Engineer: What surface does the binder cover on our target, the DUF1642 domain-containing protein?

Analyst: A largely hydrophobic face formed by two helices and the loop between them, with charged residues around its edges. The structures and binding effects discussed here are all computed, with no experimental measurement behind them.

Engineer: The target sequence is: MSRLKDRLLNYHIQVKKFADDDQMILANDVLSMIEQLQDDLEWYEKPKLTKTEKSFIEALDPSWSYMLRNGKGQLYLARKVDSMYGSNFKYLYLEGITIAKFDFIEAEDESWLVDDLRKLEVEDEDN

The starting minibinder, 63 residues long, is: SEIKFKFSKKLVDAMEEMIEVVEKTDDIKKLNKLFKKLMDAFLDAVKDGKDKEIFLKRLKEIV

Backbone model:
């Protein structure tokens, strides 16, 4: 929230000054304001990792590209493996390998890129 | 080739409304509704015609 709030307050100062002074502003500057506000709102909506989940993702071999949950709720990783006849996927089911849950990854949803998981914020501790 | 805007009271009022909501609550559904209202206020600041079409095209690429 503070990222979005700080952005809104800063942009409000600029917009109000230009409006009060009857000044015009470049369209590109307006588009930048809109893009930043949308990015900050989307960031606010994104799931956060637990510390356990963050540790797992940071330790994960970079070759694993996707994380998914199947129709049975089983969490797994996927990687592309090339051969002389084309490309195949290899899978690694995480049950029994880690206690990390990734509950925001829902069954039969689109896969998550592991690189995108690495960019997620970590939940604040209650204590 | 520079398209210019003049900010309106409607836009200033929409920003103030969004700031008030952000200060008082973390209701993301309400924030999304106010963000769309803010985008409408930005669109109203655009001159009609050719400039508006260029702006809308760029906005669709962002949103």

How do they fit together?

Analyst: The binder's opening loop pairs its backbone with target Ile25 and Ala27. Its first helix follows the target's first helix, while its second and third cover the target's second.

Engineer: What happens with F5Y, E23Q, F42M and I62V together?

Analyst: That variant is predicted to bind more weakly. Originally, binder Phe5 and Phe42 meet around target Val30, while binder Glu23 touches target Lys5 and binder Ile62 touches target Leu31 and Glu35. The variant cannot be placed reliably, and no single mutation can be blamed.

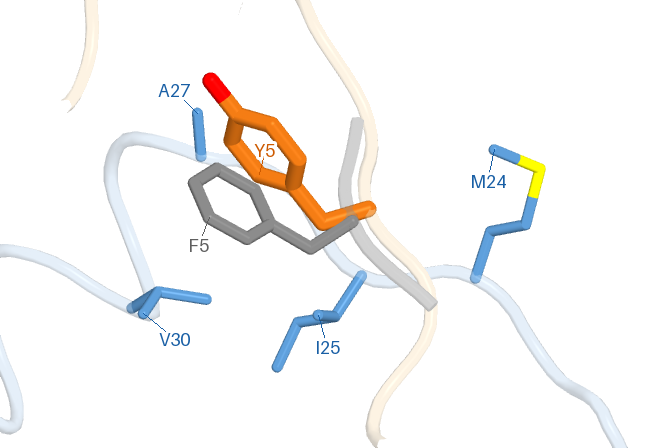
F5Y, with the old side chain gray, the new one orange, and target Met24, Ile25, Ala27 and Val30 blue. Only one of the repeated predictions is pictured each time, with dashes for its possible hydrogen bonds; the description keeps to bonds found in a majority of the models.

Engineer: And F7W, in the opening loop?

Analyst: It is predicted to bind more weakly than the start. Binder Phe7 nestles among target Val15, Phe18, Ala19, Ile25 and Val30. Tryptophan may be too bulky for that pocket, though there is no dependable structure to confirm it.

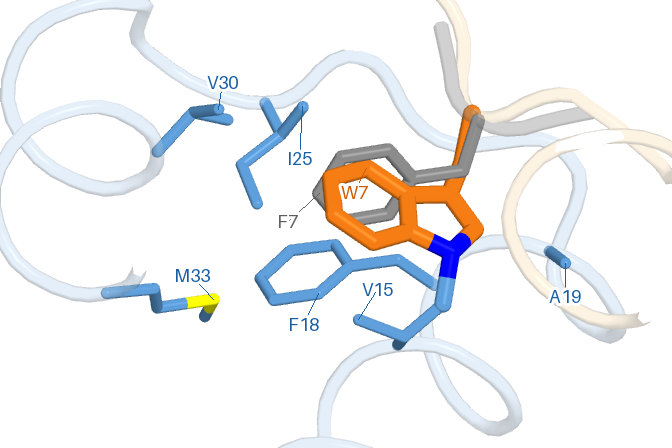
F7W beside target Val15, Phe18, Ala19 and Ile25.

Engineer: What about I28V, in the second helix?

Analyst: Predicted binding is about the same, so the start stays. Both side chains touch target Tyr44 and Glu45, suggesting that isoleucine's extra carbon adds little.

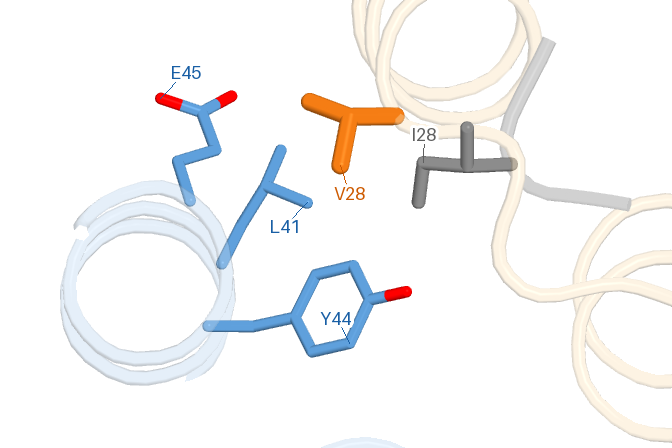
I28V beside target Leu41, Tyr44 and Glu45.

Engineer: How about I3Y, F35I, M39L and F42I?

Analyst: Together they give weaker predicted binding and no trustworthy arrangement. Binder Ile3 normally pairs with target Ala27, and binder Phe35, Met39 and Phe42 cover the target helix from Val30 to Leu41. The replacements are still largely hydrophobic, so shape may be the problem.

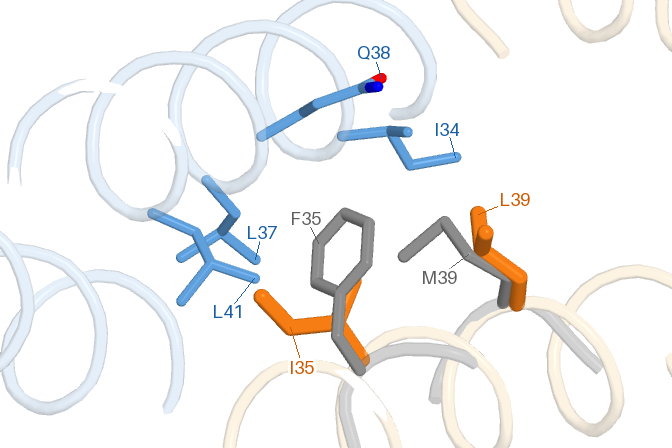
F35I and M39L, overlaid on the earlier pose, with target Ile34, Leu37 and Leu41.

Engineer: Suppose we take I3R, I19F, I28N and F35Y?

Analyst: This combination is predicted to bind more weakly. Binder Ile19 originally fits against target Leu8, Leu9 and His12. A ring might crowd that spot, and the other mutations add polarity at packing positions, but the new contacts are uncertain.

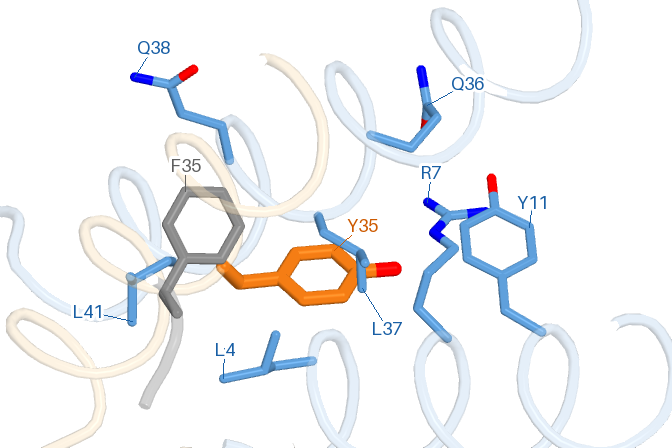
F35Y, overlaid on the earlier pose, with target Leu37, Gln38 and Leu41.

Engineer: What do E23D, L31D, N32Y and F42L do?

Analyst: They weaken predicted binding and leave the docking unclear. Binder Asn32 starts out hydrogen-bonded to target Glu45, and binder Leu31 grazes target Met1, Leu4 and Leu41. A carboxylate in those oily surroundings could be costly, although its effect is not isolated.

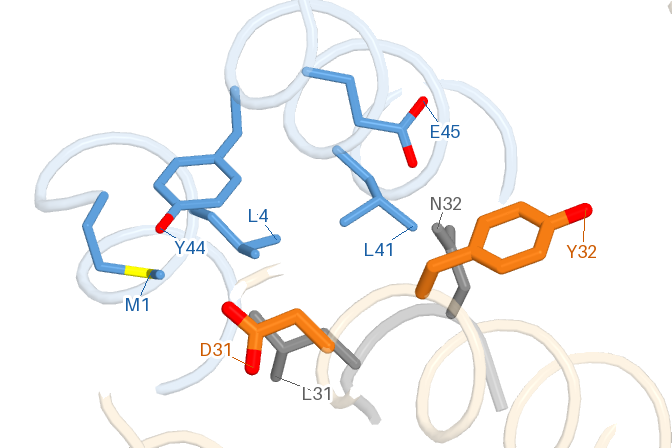
L31D and N32Y, overlaid on the earlier pose, with target Leu4, Leu41 and Glu45.

Engineer: And M15S, D26T, K47Y and F55D?

Analyst: The variant is predicted to bind more weakly, so the start remains the best design so far. Binder Met15 lies against target Tyr11, His12 and Val15, and binder Phe55 against target Val30 and Leu31. Small polar replacements plausibly give up that packing, but no reliable complex emerges to show it.

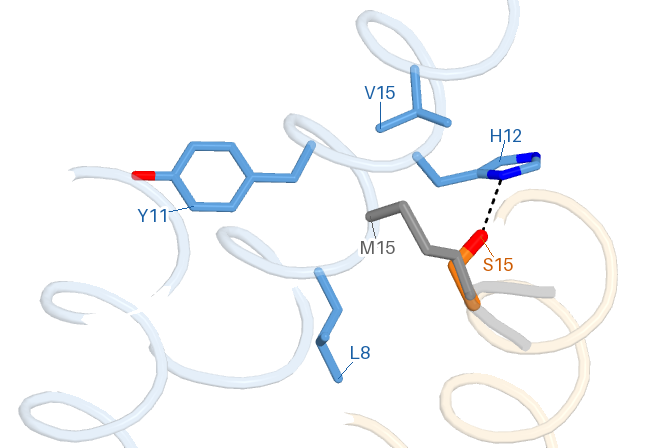
M15S beside target Leu8, Tyr11, His12 and Val15.

Engineer: What about D26K, in the loop after the first helix?

Analyst: It is predicted to bind far more tightly and becomes the best design so far. Binder Asp26 touches target Met1 and Tyr44, whereas Lys26 has no lasting partner. Its neighbors shift: binder Val22 trades target Met1 for Tyr44, binder Glu23 reaches target Met1 and Ser2, and binder Ile28 leaves target Tyr44 and Glu45. The gain may come from that rearrangement, or from removing a negative charge near the target helix's acidic end.

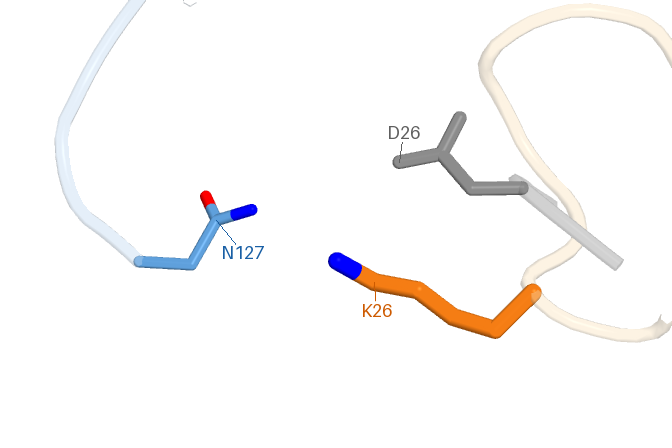
D26K, with the old binder overlaid on the new pose and target Asn127 drawn.

Engineer: With Lys26 in the binder, how does E23R fare?

Analyst: Predicted binding is far weaker. Binder Glu23, late in the first helix, hydrogen-bonds to target Ser2 and lies against target Lys5. Arginine yields no credible placement; repulsion from that lysine is a possible cause.

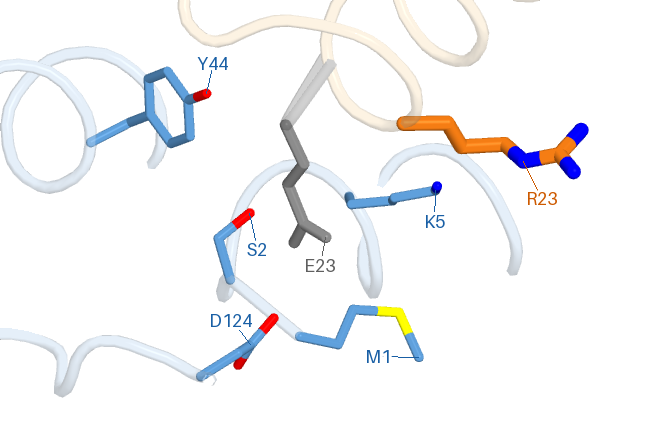
E23R, overlaid on the earlier pose, with target Met1, Ser2 and Lys5.

Engineer: And E23H?

Analyst: This too is predicted to bind far more weakly. Histidine hydrogen-bonds to target Lys5 but lacks glutamate's contacts with target Met1, Ser2 and Tyr44. Both results suggest that this position prefers a negative charge.

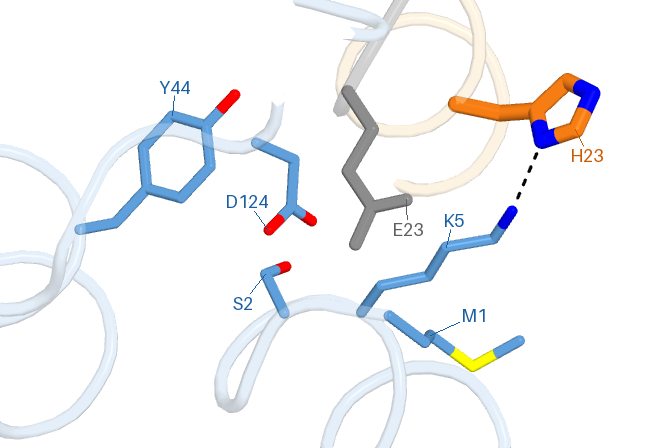
E23H beside target Met1, Ser2, Lys5 and Tyr44.

Engineer: What comes of I3L, V12S, M18I and I62W?

Analyst: A large drop in predicted binding. Beforehand, binder Val12 touches target Val15 and Lys16, binder Met18 touches target Leu8, and binder Ile62 touches target Leu31 and Glu35. Serine could lose packing and tryptophan could crowd, but with the variant's position unresolved, the cause stays open.

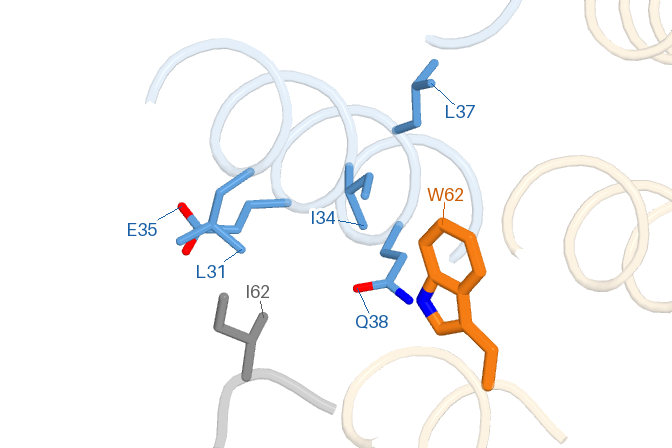
I62W, overlaid on the earlier pose, with target Leu31, Ile34 and Glu35.

Engineer: How about V22F, in the first helix?

Analyst: It is predicted to bind far more weakly. The ring keeps valine's partners, target Leu4, Lys5 and Tyr44, but binder Glu23 loses target Met1 and Ser2, while binder Lys26 and Ile28 pick up target Tyr44. The extra bulk may force a poorer fit at this end.

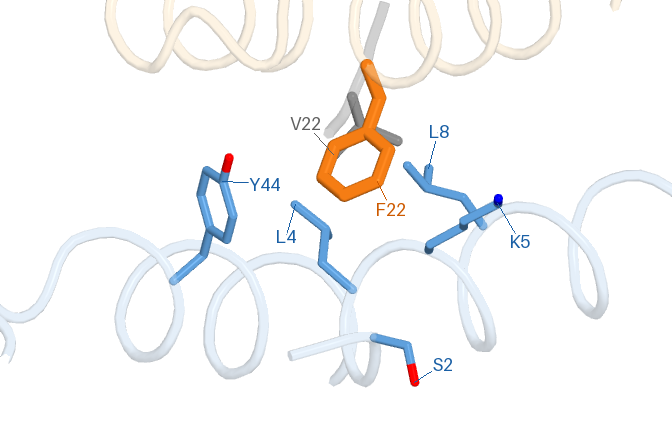
V22F beside target Leu4, Lys5 and Tyr44.

Engineer: And F7P, back in the opening loop?

Analyst: This variant is predicted to bind more tightly, so Pro7 joins Lys26 in the best design so far. Proline keeps target Val15, Phe18 and Ile25, gives up Val30 and Met33, and adds Ala19. Binder Lys4 and Phe5 also settle against target Ile25. A compact, rigid residue may seat the loop better, consistent with tryptophan's result. Binder Glu23 loses target Met1 and the Ser2 backbone here too, so those losses alone probably don't explain V22F.

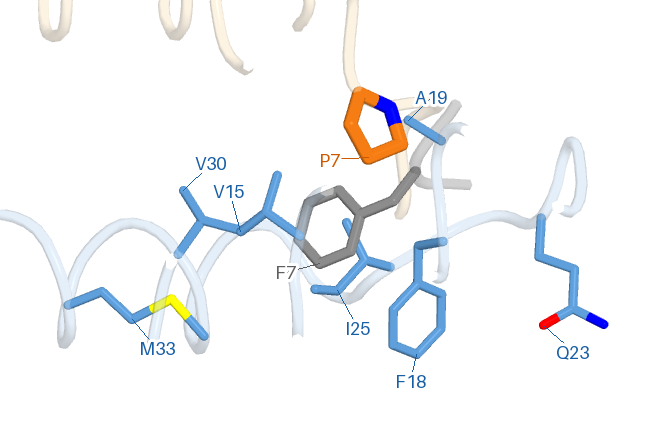
F7P beside target Val15, Phe18, Ala19 and Ile25.

Engineer: What does I62R do in the third helix?

Analyst: It leaves predicted binding essentially unchanged and is not kept. Isoleucine rests on target Glu35 and Gln38; arginine hydrogen-bonds to the Glu35 backbone and forms a salt bridge with target Asp39. Those bonds may merely repay the cost of shedding water.

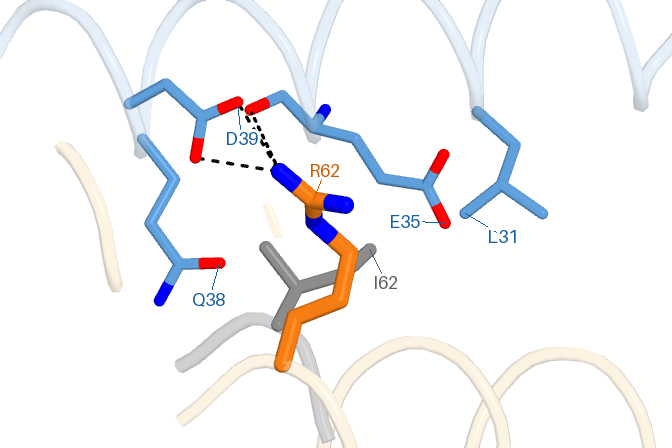
I62R beside target Glu35, Gln38 and Asp39.

Engineer: And I28R?

Analyst: Predicted binding is comparable, so isoleucine stays. Arginine exchanges packing against target Tyr44 and Glu45 for hydrogen bonds to the backbone of target Leu41, Glu42 and Tyr44. Binder Asn32 loses its bond to target Glu45, and the changes seem to cancel.

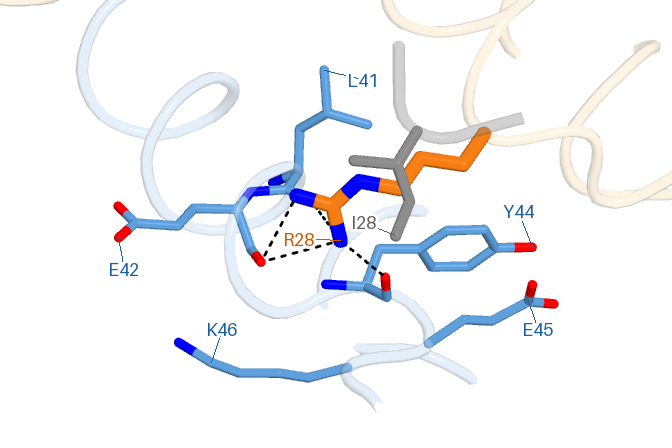
I28R beside target Leu41, Glu42, Tyr44 and Glu45.

Engineer: What about R58Q, in the third helix?

Analyst: There is little change in predicted binding, and arginine is retained. Glutamine still touches target Leu31 but loses the hydrogen bond to target Asn28 and the salt bridge to Glu35, which apparently contribute little overall.

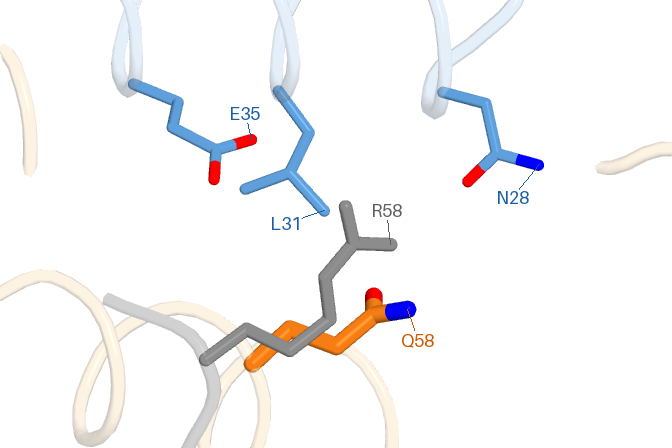
R58Q beside target Asn28, Leu31 and Glu35.

Engineer: How does K26Y compare?

Analyst: It is predicted to bind about as tightly, so lysine stays. Binder Lys26 now touches target Met1, whereas tyrosine leans on target Tyr44. That such different residues tie suggests D26K helps mainly by removing aspartate.

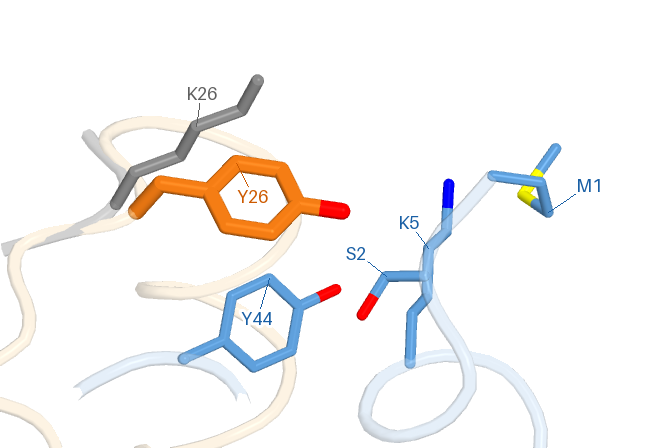
K26Y beside target Met1 and Tyr44.

Engineer: And N32F, in the second helix?

Analyst: Predicted binding holds level, and the mutation is left out. The hydrogen bond to target Glu45 gives way to packing against target Leu41 and Glu45, while binder Ile28 loses that glutamate. It looks like an even trade.

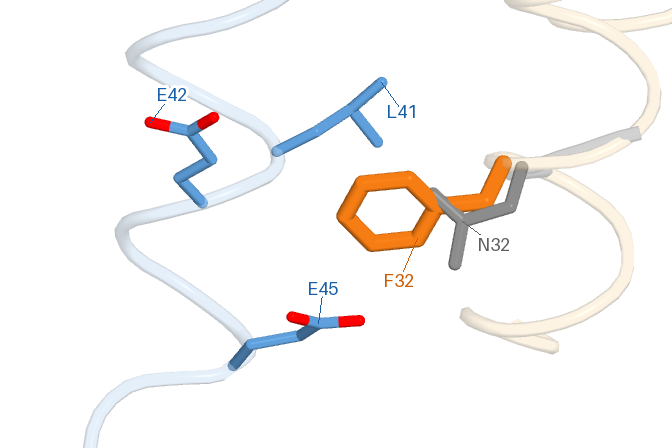
N32F beside target Leu41, Glu42 and Glu45.

Engineer: What happens with L11S, E16K, I28V and F35L?

Analyst: The variant is predicted to bind more tightly, and all four are carried forward. In the first helix, binder Ser11 only grazes target Val15, where leucine packed, and binder Lys16 lacks glutamate's hydrogen bond to target His12. Binder Val28 keeps the same partners, and binder Leu35 retains target Leu37, Gln38 and Leu41 but not Ile34. Elsewhere, binder Glu23 gains a salt bridge with target Lys5 and binder Glu2 and Val12 gain packing, while binder Phe42 and Arg58 lose some contacts. This mixed picture doesn't clearly explain the gain, and no mutation can be credited alone.

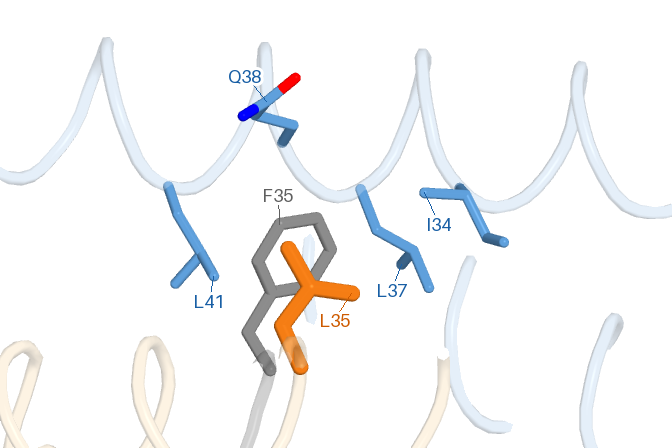
F35L beside target Ile34, Leu37, Gln38 and Leu41.

Engineer: Which design is best overall?

Analyst: The one carrying F7P, L11S, E16K, D26K, I28V and F35L, which is predicted to bind far more tightly than the start, with a confidently modelled interface. Its sequence is: SEIKFKPSKKSVDAMKEMIEVVEKTKDVKKLNKLLKKLMDAFLDAVKDGKDKEIFLKRLKEIV

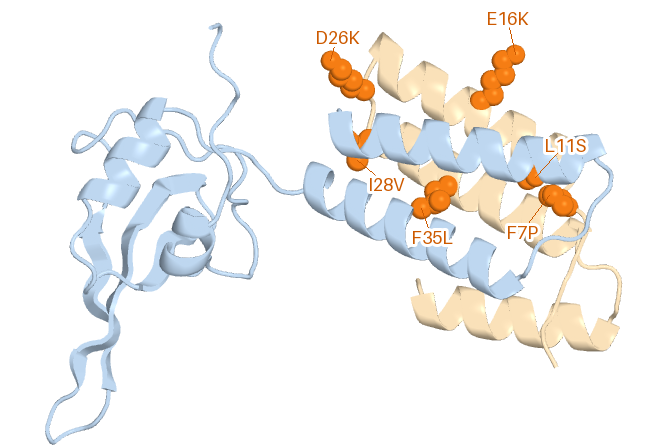
The final complex, with the target pale blue, the binder pale orange and side chains that differ from the start as orange spheres.

Engineer: So what does this target want from a binder?

Analyst: The predictions favor backbone pairing beside a broad hydrophobic patch. Binder Ile3 and Phe5 pair with target Ala27 and Ile25, and a compact proline at binder position 7 suits the pocket around target Phe18. Binder Met15, Met18, Ile19 and Val22 cover the target's first helix, while binder Leu35, Met39, Phe42 and Phe55 cover its second. Nonpolar side chains appear to suit these sites, though most are varied only in groups.

At the edge, the predictions favor glutamate at binder position 23, near target Lys5, and lysine or tyrosine at binder position 26. Binder positions 28, 32, 58 and 62 tolerate the single mutations tried, and extra hydrogen bonds there bring no clear gain. In the binder, the predictions argue against tryptophan at 7, phenylalanine at 22, arginine or histidine at 23, aspartate at 26 and, less certainly, polar replacements within the central hydrophobic patch.